A binder at this site has to grip loops rich in glycine and serine, where much of the available chemistry is backbone. The target, a VCBS repeat-containing protein, also presents a methionine, aromatic rings and charges of both signs there, so polar and nonpolar partners must sit close together.

Target sequence: MKNILILLLTISAFNLTAQTNHPNIANTGTNTNAFIPKGWKMIYQAHGDLNKDNLVDEALIIENTNPKNIIKNDGMGGDKLNVNPRILLILLKQKSGYQLIAQNQKFIPTENDTVTTCLTDPLQETKAVDILRGALVLSYQYWLSCGSYEVSSVDYTFRYQNNKFQLIGFDQSGYSRSSGEKSATSINFSTQKISSTYGGNMFDEKADKPKTTWKKLNWKKLLTLDEMNEDWATKLADL

Starting minibinder, 80 residues: MAKQIYRIAAWIEEERPDGVLAVLGFKDENGRIVSDYEFLAPNSVSREDILRLLAAQAGRETDDQEAVGMAFKEAIKRAA

This is the structural model for those sequences.
Amino acid sequence: MKNILILLLTISAFNLTAQTNHPNIANTGTNTNAFIPKGWKMIYQAHGDLNKDNLVDEALIIENTNPKNIIKNDGMGGDKLNVNPRILLILLKQKSGYQLIAQNQKFIPTENDTVTTCLTDPLQETKAVDILRGALVLSYQYWLSCGSYEVSSVDYTFRYQNNKFQLIGFDQSGYSRSSGEKSATSINFSTQKISSTYGGNMFDEKADKPKTTWKKLNWKKLLTLDEMNEDWATKLADL
Amino acid sequence: MAKQIYRIAAWIEEERPDGVLAVLGFKDENGRIVSDYEFLAPNSVSREDILRLLAAQAGRETDDQEAVGMAFKEAIKRAA
């Protein structure tokens, strides 16, 4: 059993190490196109001031276009799975041009997933990446085209401070496609509070008024974008 | 180990430029759909064949949603 799980994890990491295209990305450039390597395309873009210098910064998500990363699927889900890697690029506007200050691949989901083959592209029905009031926001929706009737969405909010992107917020919402029951959880890491809301219903306008409860988080430090992974995504969802 | 029995509902959810979105819904004992399987039938599959495949599933019972879904996926491929 352990050896089988280790092999599956190694196969899953295969998309990141053996099959992943690790492009050379320019450290500086005059425009955003300068940072998109050959064989990659920009799929999402956001604008805003990330470092409080009143210049407009850029956040891009780029996706590889390698046909070898279109995998045949004989199981549940679509016939073909696109596992081309996606990279978040963060560009700070300089006096002239832009400087690449961060990139992240390991926390950006691919269009399809070879383990959860019915998972719809988590970025498709969201803004994917946004810059809101100086904060970087990553947004994912989990919709399964088979099996589950539960839908959930998450937002990860980061602020550029202490020369890194620190996680300051986590917002999770969900609903049942069957009953219409809704729930939401919001974590503010700056105030160390967790709020949970229950009782709303998307199908019944006469549903009972939602109730909100609170509890305290006792964390001593903020996570950073570089630390984010599936384990932390799971831990945050369970708080 | 008691198995849950589902009754199948079958319908066309949407007609798109790239195909027809067909759905098998699985009802619990109260008649509520609690899960579904979605299938994009390509334009090479006629609407008549899609309706025939859906009609063959509607009203049947199953304790194995995945087996039903896989068989329906294969039937669409054969009709393509």
């Amino acid at each position: 059993m352990k050896n089988i799980l280790i092999l599956l994890l190694t196969i899953s990491a295969f998309n990141l190490t053996a099959q992943t295209n690790h492009p050379n990305i320019a450290n500086t450039g005059t425009n955003t196109n300068a940072f998109i390597p050959k064989g990659w395309k920009m799929i999402y873009q956001a604008h805003g001031d990330l470092n409080k210098d009143n210049l407009v910064d850029e956040a891009l998500i780029i996706e590889n276009t390698n046909p070898k990363n279109i995998i045949k699927n004989d199981g549940m889900g679509g016939d073909k799975l696109n596992v081309n890697p996606r990279i978040l690029l963060i560009l700070l506007k300089q006096k002239s041009g832009y400087q690449l200050i961060a990139q992240n691949q390991k926390f950006i989901p691919t269009e399809n997933d070879t383990v959860t083959t019915c998972l719809t592209d988590p970025l498709q029905e969201t803004k994917a990446v946004d810059i809101l009031r100086g904060a970087l926001v990553l947004s994912y929706q989990y919709w399964l085209s088979c099996g589950s009737y539960e839908v959930s969405s998450v937002d990860y909010t980061f602020r550029y401070q202490n020369n890194k992107f620190q996680l300051i917020g986590f917002d999770q919402s969900g609903y049942s496609r069957s009953s219409g029951e809704k729930s939401a959880t919001s974590i503010n890491f700056s105030t160390q509070k967790i709020s949970s809301t229950y009782g709303g219903n998307m199908f019944d306008e006469k549903a009972d008024k939602p109730k909100t409860t609170w509890k305290k988080l006792n964390w001593k430090k903020l996570l950073t974008l570089d630390e984010m992974n599936e384990d932390w995504a799971t831990k945050l969802a369970d708080l | 180990m008691a198995k849950q029995i589902y009754r199948i509902a079958a319908w066309i959810e949407e007609e798109r430029p790239d195909g027809v979105l067909a759905v098998l819904g699985f009802k619990d004992e109260n008649g509520r759909i609690v899960s579904d399987y979605e299938f994009l039938a390509p334009n090479s599959v006629s609407r008549e064949d899609i309706l025939r495949l859906l009609a063959a599933q509607a009203g049947r019972e199953t304790d194995d949603q995945e087996a039903v879904g896989m068989a329906f996926k294969e039937a669409i491929k054969r009709a393509a």

Initially, the binder's strand 3 pairs with the backbone of target Ser145 and Gly147, and the preceding loop meets target Tyr149 and Ser178. Binder helix 2 faces the target loop from Gly75 to Asp79. However plausible, the structures and binding effects here are computed, not measured. Each mutant is made from the incumbent, the best design so far, and all substituted residues belong to the binder.

Glu38→Ile + Lys73→Glu alters a strand 3 residue that pairs with target Ser145 and Arg177, and a helix 2 residue that bonds to target Gly75, Gly77 and Asp79. Under these substitutions, predicted affinity moves downward. No reliable bound pose emerges. Both salt bridges are forfeited, and the new carboxylate may repel target Asp79.

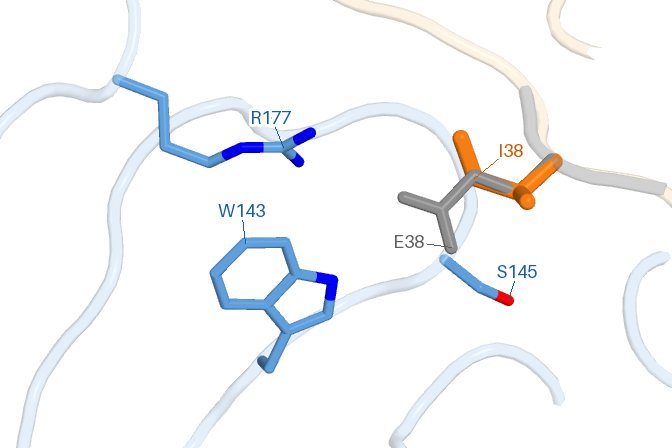
Glu38→Ile, overlaid on the earlier pose, with the old side chain gray, the new one orange and target Trp143, Ser145 and Arg177 blue. Each close-up shows one of several predicted models, with close polar atoms joined by dashes; the description keeps to bonds found in a majority of the models.

Phe39→Tyr adds a hydroxyl to a strand 3 ring that has no consistent target contact. The expected effect on affinity is beneficial, and this mutant becomes the incumbent. Tyr39 rests against target Asp79 and hydrogen-bonds to it, a good donor-acceptor match that probably explains the gain. Binder Tyr37, Glu38 and Lys73 also gain hydrogen bonds to target Gly77, Trp143 and Gly78, respectively.

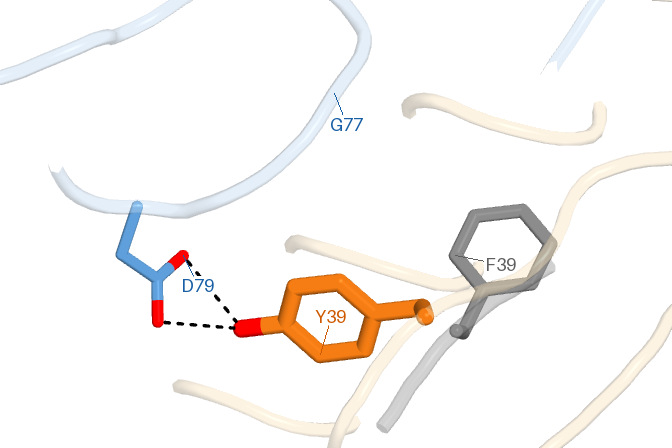
Phe39→Tyr beside target Gly77 and Asp79.

Ser35→Leu + Asp36→Ala + Met70→Ile + Lys73→Leu spans strand and helix. Ser35 and Asp36 lie along target Gly147 and Tyr149, Met70 covers target Gly75 and Met76, and Lys73 bonds to that loop's backbone. The mutant should bind far less avidly than the incumbent, and its placement is uncertain. Leucine cannot donate lysine's hydrogen bonds, one of several possible causes.

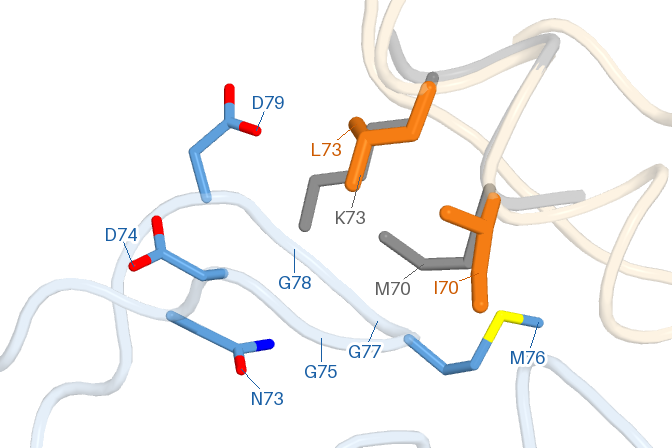
Lys73→Leu + Met70→Ile, overlaid on the earlier pose, with target Asn73 through Asp79.

Ile33→Thr + Asp36→Asn + Tyr39→Trp + Glu66→Ala changes two neighbours of target Tyr149, a donor to target Asp79 and a helix contact with target Met76. Predicted binding deteriorates sharply versus the incumbent. No dependable complex is available to apportion blame, though the larger indole may be unable to mimic the tyrosine hydroxyl.

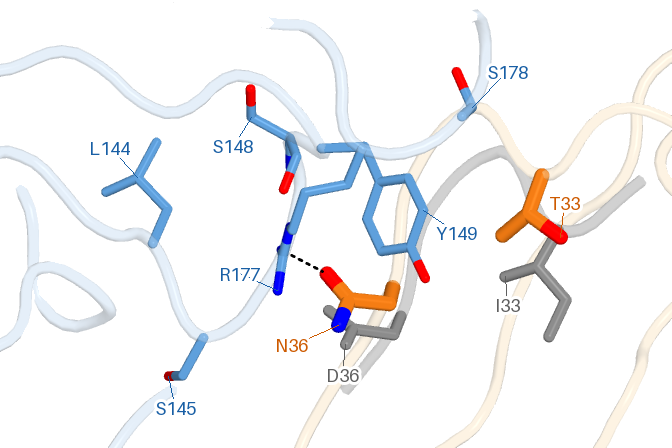
Asp36→Asn + Ile33→Thr near target Tyr149, Arg177 and Ser178.

Pro42→Ala + Lys77→Arg replaces a loop proline with no stable target contact and a helix 2 lysine that now only grazes target Asp79. The pair boosts predicted affinity and is carried forward. Arg77 forms salt bridges with target Asp74 and Asp79, despite the nearby positive charge of target Lys72. Its broad guanidinium plausibly suits the two acids, although Ala42, which makes no lasting contact, could contribute indirectly.

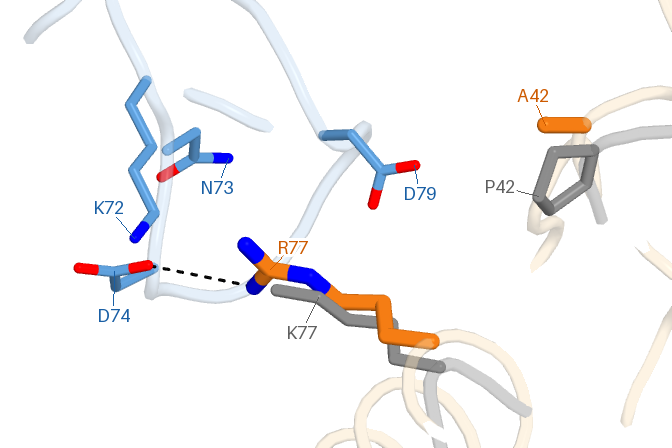
Lys77→Arg + Pro42→Ala, with target Lys72, Asp74 and Asp79.

Glu38→Val + Tyr39→Arg exchanges the glutamate that engages target Trp143, Ser145 and Arg177, and the tyrosine on target Asp79. Set against the incumbent, its computed binding is far inferior, with no well-defined pose. Valine can supply neither the salt bridge nor the side-chain hydrogen bond of glutamate, which likely contributes.

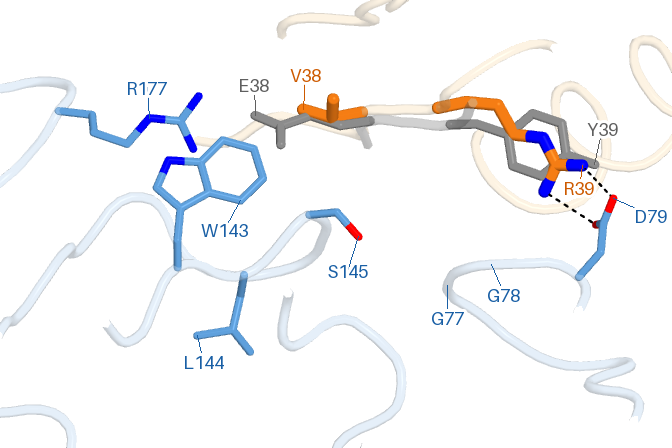
Glu38→Val + Tyr39→Arg near target Asp79, Trp143 and Arg177.

Arg77→Glu reverses the charge facing target Asp74 and Asp79. Under this single substitution, modelled affinity falls steeply and the binder has no convincing placement. Repulsion from two aspartates presumably outweighs any attraction to target Lys72.

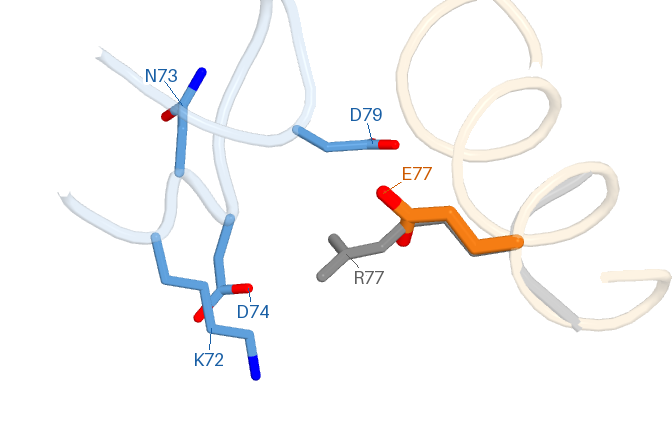
Arg77→Glu, overlaid on the earlier pose, with target Lys72, Asp74 and Asp79.

Tyr39→Phe + Met70→Arg alters the contacts with target Asp79 and with target Gly75 and Met76. The expected effect on affinity is strongly detrimental, and the pose is unresolved. The starting design docks with Phe39, so suspicion falls on placing a charge against target Met76, in addition to losing the hydroxyl.

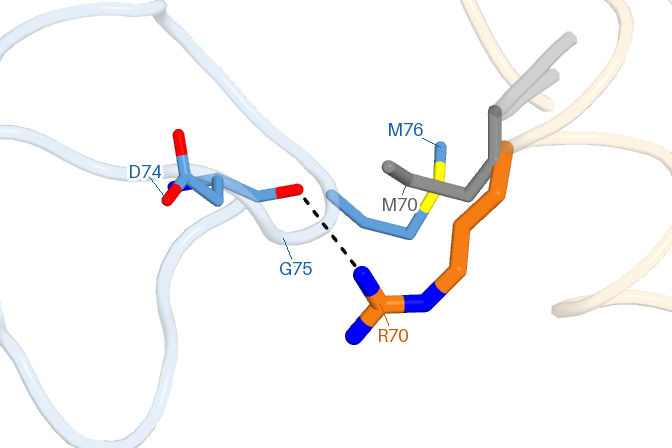
Met70→Arg beside target Asp74, Gly75 and Met76.

Arg32→Met + Asp36→Pro + Tyr37→Phe + Glu66→Tyr involves loop, strand and helix. Arg32 touches target Ser178, and Asp36 meets target Tyr149 and salt-bridges target Arg177. Tyr37 and Glu66 flank target Met76, with Tyr37 also bonding to target Gly77. The mutant should bind more avidly than the incumbent, and it takes over that role.

Met32 now reaches target Ser178 and Ser179, while Pro36 nestles against target Cys146, Ser148 and Tyr149 and makes a backbone hydrogen bond with target Gly147. Phe37 and Tyr66 both contact target Met76. Binder Val34 gains a backbone pairing with target Tyr149, and binder Ser35 bonds to target Gly147. Closer packing and longer strand pairing seem to repay the lost polar contacts, but no single substitution can be credited.

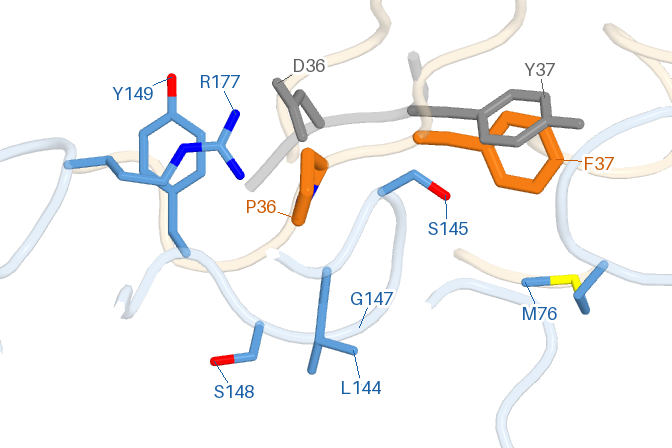
Asp36→Pro + Tyr37→Phe near target Met76, Gly147, Tyr149 and Arg177.

Glu38→Met + Tyr39→Ala puts nonpolar side chains where the strand bonds to target Trp143, Arg177 and Asp79. Computed binding deteriorates greatly versus the incumbent, leaving no trustworthy pose. The likely reason is that neither replacement can reproduce those polar interactions.

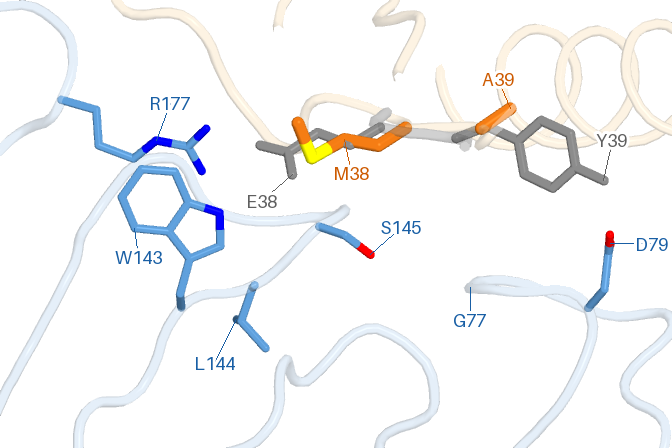
Glu38→Met + Tyr39→Ala, overlaid on the earlier pose, with target Asp79, Trp143 and Arg177.

Ile33→Val + Phe37→Thr + Glu38→Asp + Tyr39→Arg changes partners of target Tyr149, Met76, Arg177 and Asp79, respectively. The combination severely compromises predicted affinity, and no clear binding mode results. Aspartate keeps the charge but may lack the reach, while threonine offers target Met76 less surface than a ring.

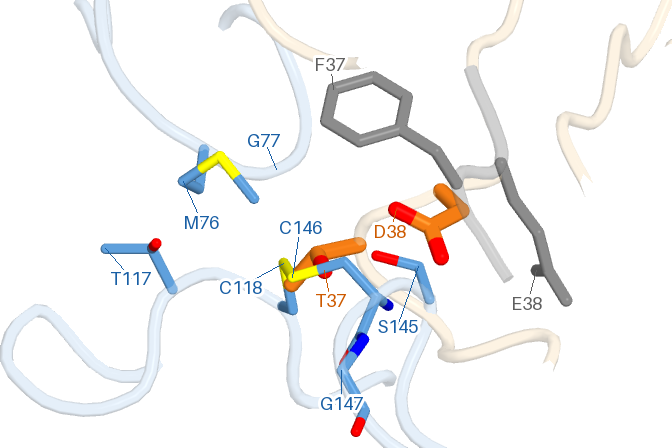
Phe37→Thr + Glu38→Asp, overlaid on the earlier pose, with target Met76, Ser145 and Cys146.

Ser35→Thr + Pro36→Val + Glu38→Leu + Met70→Arg alters three strand residues lying along target Ser145 to Tyr149, plus the methionine on target Gly75 and Met76. Compared with the incumbent, its modelled binding proves much inferior, and docking is ambiguous. Losing the carboxylate at 38 and adding charge at 70 are both recurring suspects.

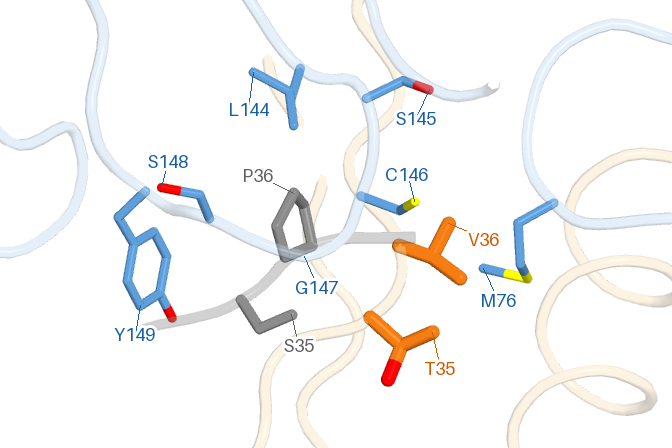
Pro36→Val + Ser35→Thr along target Leu144 through Tyr149.

Trp11→Met + Ser35→Ile changes a strand 1 residue that brushes target Tyr149 and the serine bonded to target Gly147. Under this pair, predicted affinity drops a long way, without a credible pose. Isoleucine lacks the hydroxyl and may crowd the target backbone, while removing tryptophan could disturb the binder's own fold.

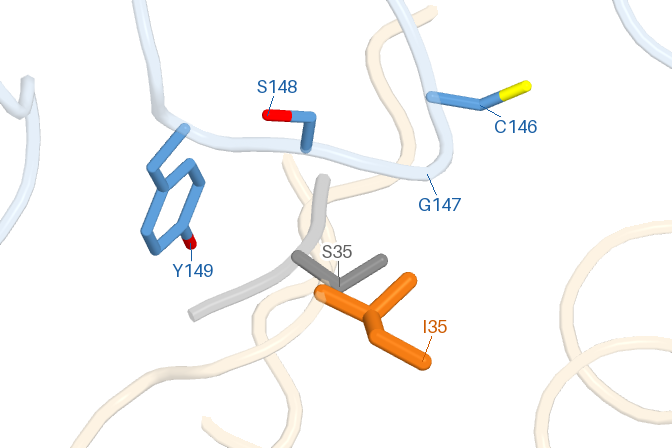
Ser35→Ile beside target Cys146 through Tyr149.

Tyr66→Met + Met70→Ala replaces two helix residues around target Met76, which also touch target Gly147 and Gly75, respectively. The expected effect on affinity is highly detrimental. Met66 still meets target Met76, but Ala70 hardly reaches the loop, and binder Ser35 loses its hydrogen bond to target Gly147. This patch appears to need side-chain bulk.

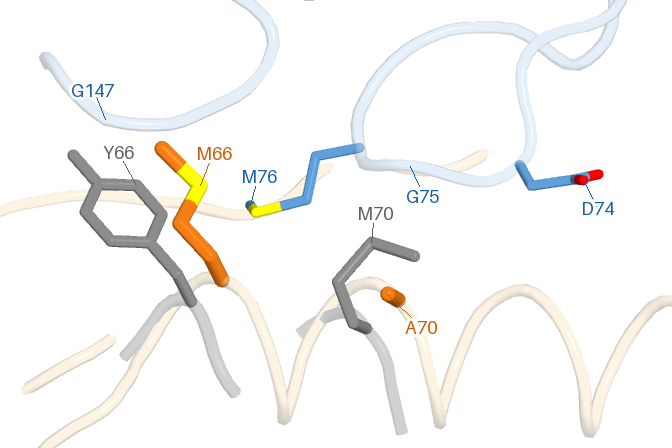
Met70→Ala + Tyr66→Met near target Gly75, Met76 and Gly147.

Tyr39→Asp + Arg77→Asn changes two partners of target Asp79, the second shared with target Asp74. This mutant should bind much less avidly than the incumbent, and it cannot be placed with confidence. Adding an acid while removing a base probably makes the binder repel these aspartates.

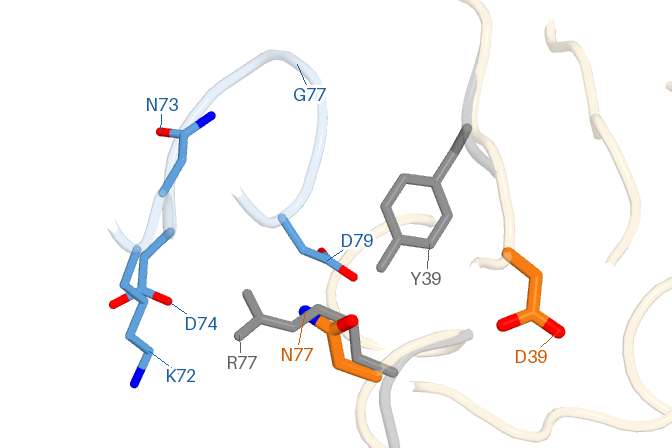
Arg77→Asn + Tyr39→Asp, overlaid on the earlier pose, with target Asp74 and Asp79.

Tyr39→Lys + Lys73→Tyr swaps two residues that engage target Asp79, with Lys73 also bonding to the backbone of target Asn73, Gly75 and Gly77. Predicted binding deteriorates markedly versus the incumbent. Lys39 salt-bridges target Asp79 and Tyr73 lies against target Met76 and Gly77, but position 73 loses its hydrogen bonds, and binder Ser35 and Glu38 each lose one. Even with new backbone contacts from binder Arg77, the lysine's location seems to matter beyond its charge.

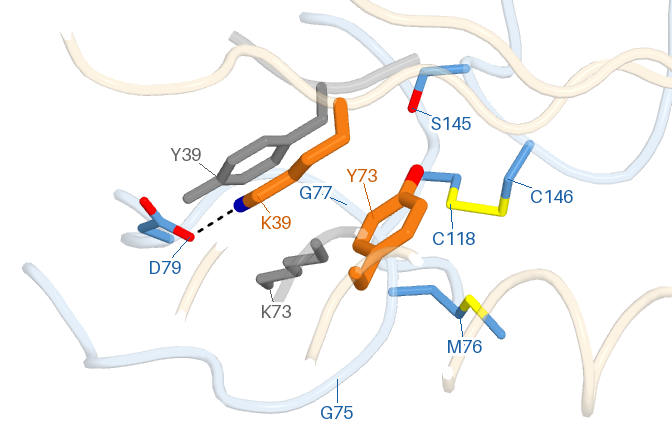
Lys73→Tyr + Tyr39→Lys near target Met76, Gly77 and Asp79.

Pro36→Val opens up the position whose ring sits against target Cys146, Ser148 and Tyr149. The substitution compromises predicted affinity. Valine keeps the backbone bond to target Gly147 but loses target Ser148, and binder Val34 no longer pairs with target Tyr149. Proline may hold the strand in a shape that suits this loop.

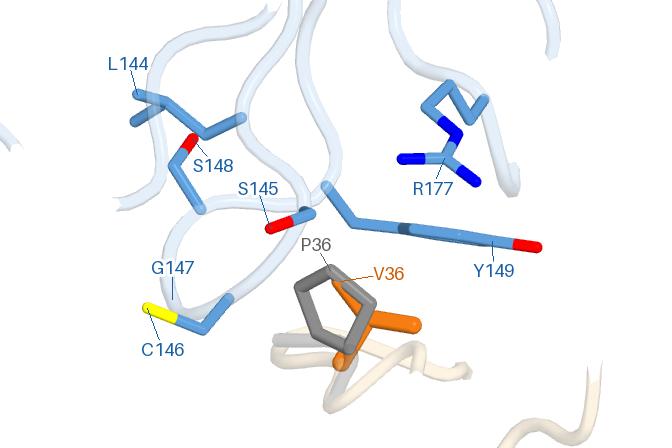
Pro36→Val beside target Cys146 through Tyr149.

Glu38→Asp + Lys73→Leu + Glu74→Ala + Arg77→Tyr alters the salt bridges to target Arg177, Asp79 and Asp74, along with helix residue Glu74, which merely skims target Asp74. Against the incumbent, computed binding is far inferior and no firm pose appears. Removing both positive charges from beside the acidic loop is a likely cause, though the shorter acid at 38 may contribute.

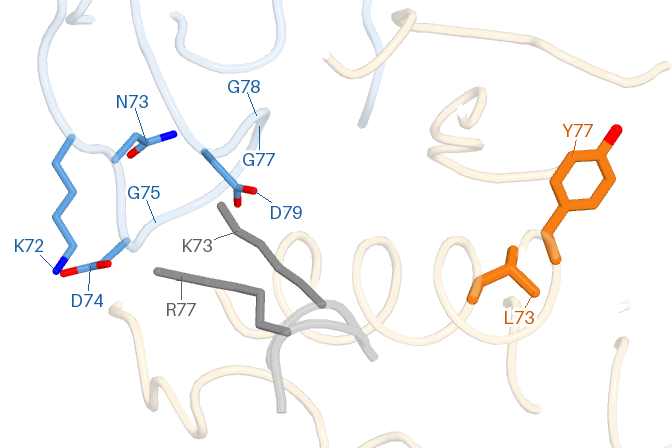
Lys73→Leu + Arg77→Tyr, overlaid on the earlier pose, with target Asp74, Gly77 and Asp79.

The best design overall carries Arg32→Met + Asp36→Pro + Tyr37→Phe + Phe39→Tyr + Pro42→Ala + Glu66→Tyr + Lys77→Arg. Its interface is modelled with confidence, and it is predicted to bind far better than the start.

Final sequence: MAKQIYRIAAWIEEERPDGVLAVLGFKDENGMIVSPFEYLAANSVSREDILRLLAAQAGRETDDQYAVGMAFKEAIRRAA

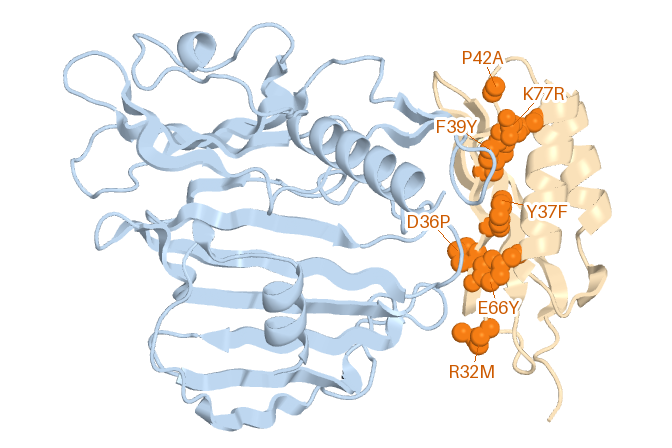
The final complex, with the target pale blue, the binder pale orange and side chains that differ from the start as orange spheres.

The predictions favor a binder whose strand pairs with the target backbone from Ser145 to Tyr149, with a small hydroxyl at binder position 35 and proline at 36. They favor glutamate at 38 to reach target Trp143 and Arg177. The target's acidic loop is best served by tyrosine at 39, lysine at 73 for the backbone carbonyls, and arginine at 77 for the two aspartates. Large, uncharged side chains at 37, 66 and 70 surround target Met76, while nonpolar ones at 32 and 33 cover target Ser178 and Tyr149.

They disfavor acids facing target Asp74 and Asp79, shorter or nonpolar residues at 38, loss of the lysine at 73, and a small or charged residue at 70. Only the preferences at 36, 39 and 77 are tested by single substitutions, and the others are inferred from combinations.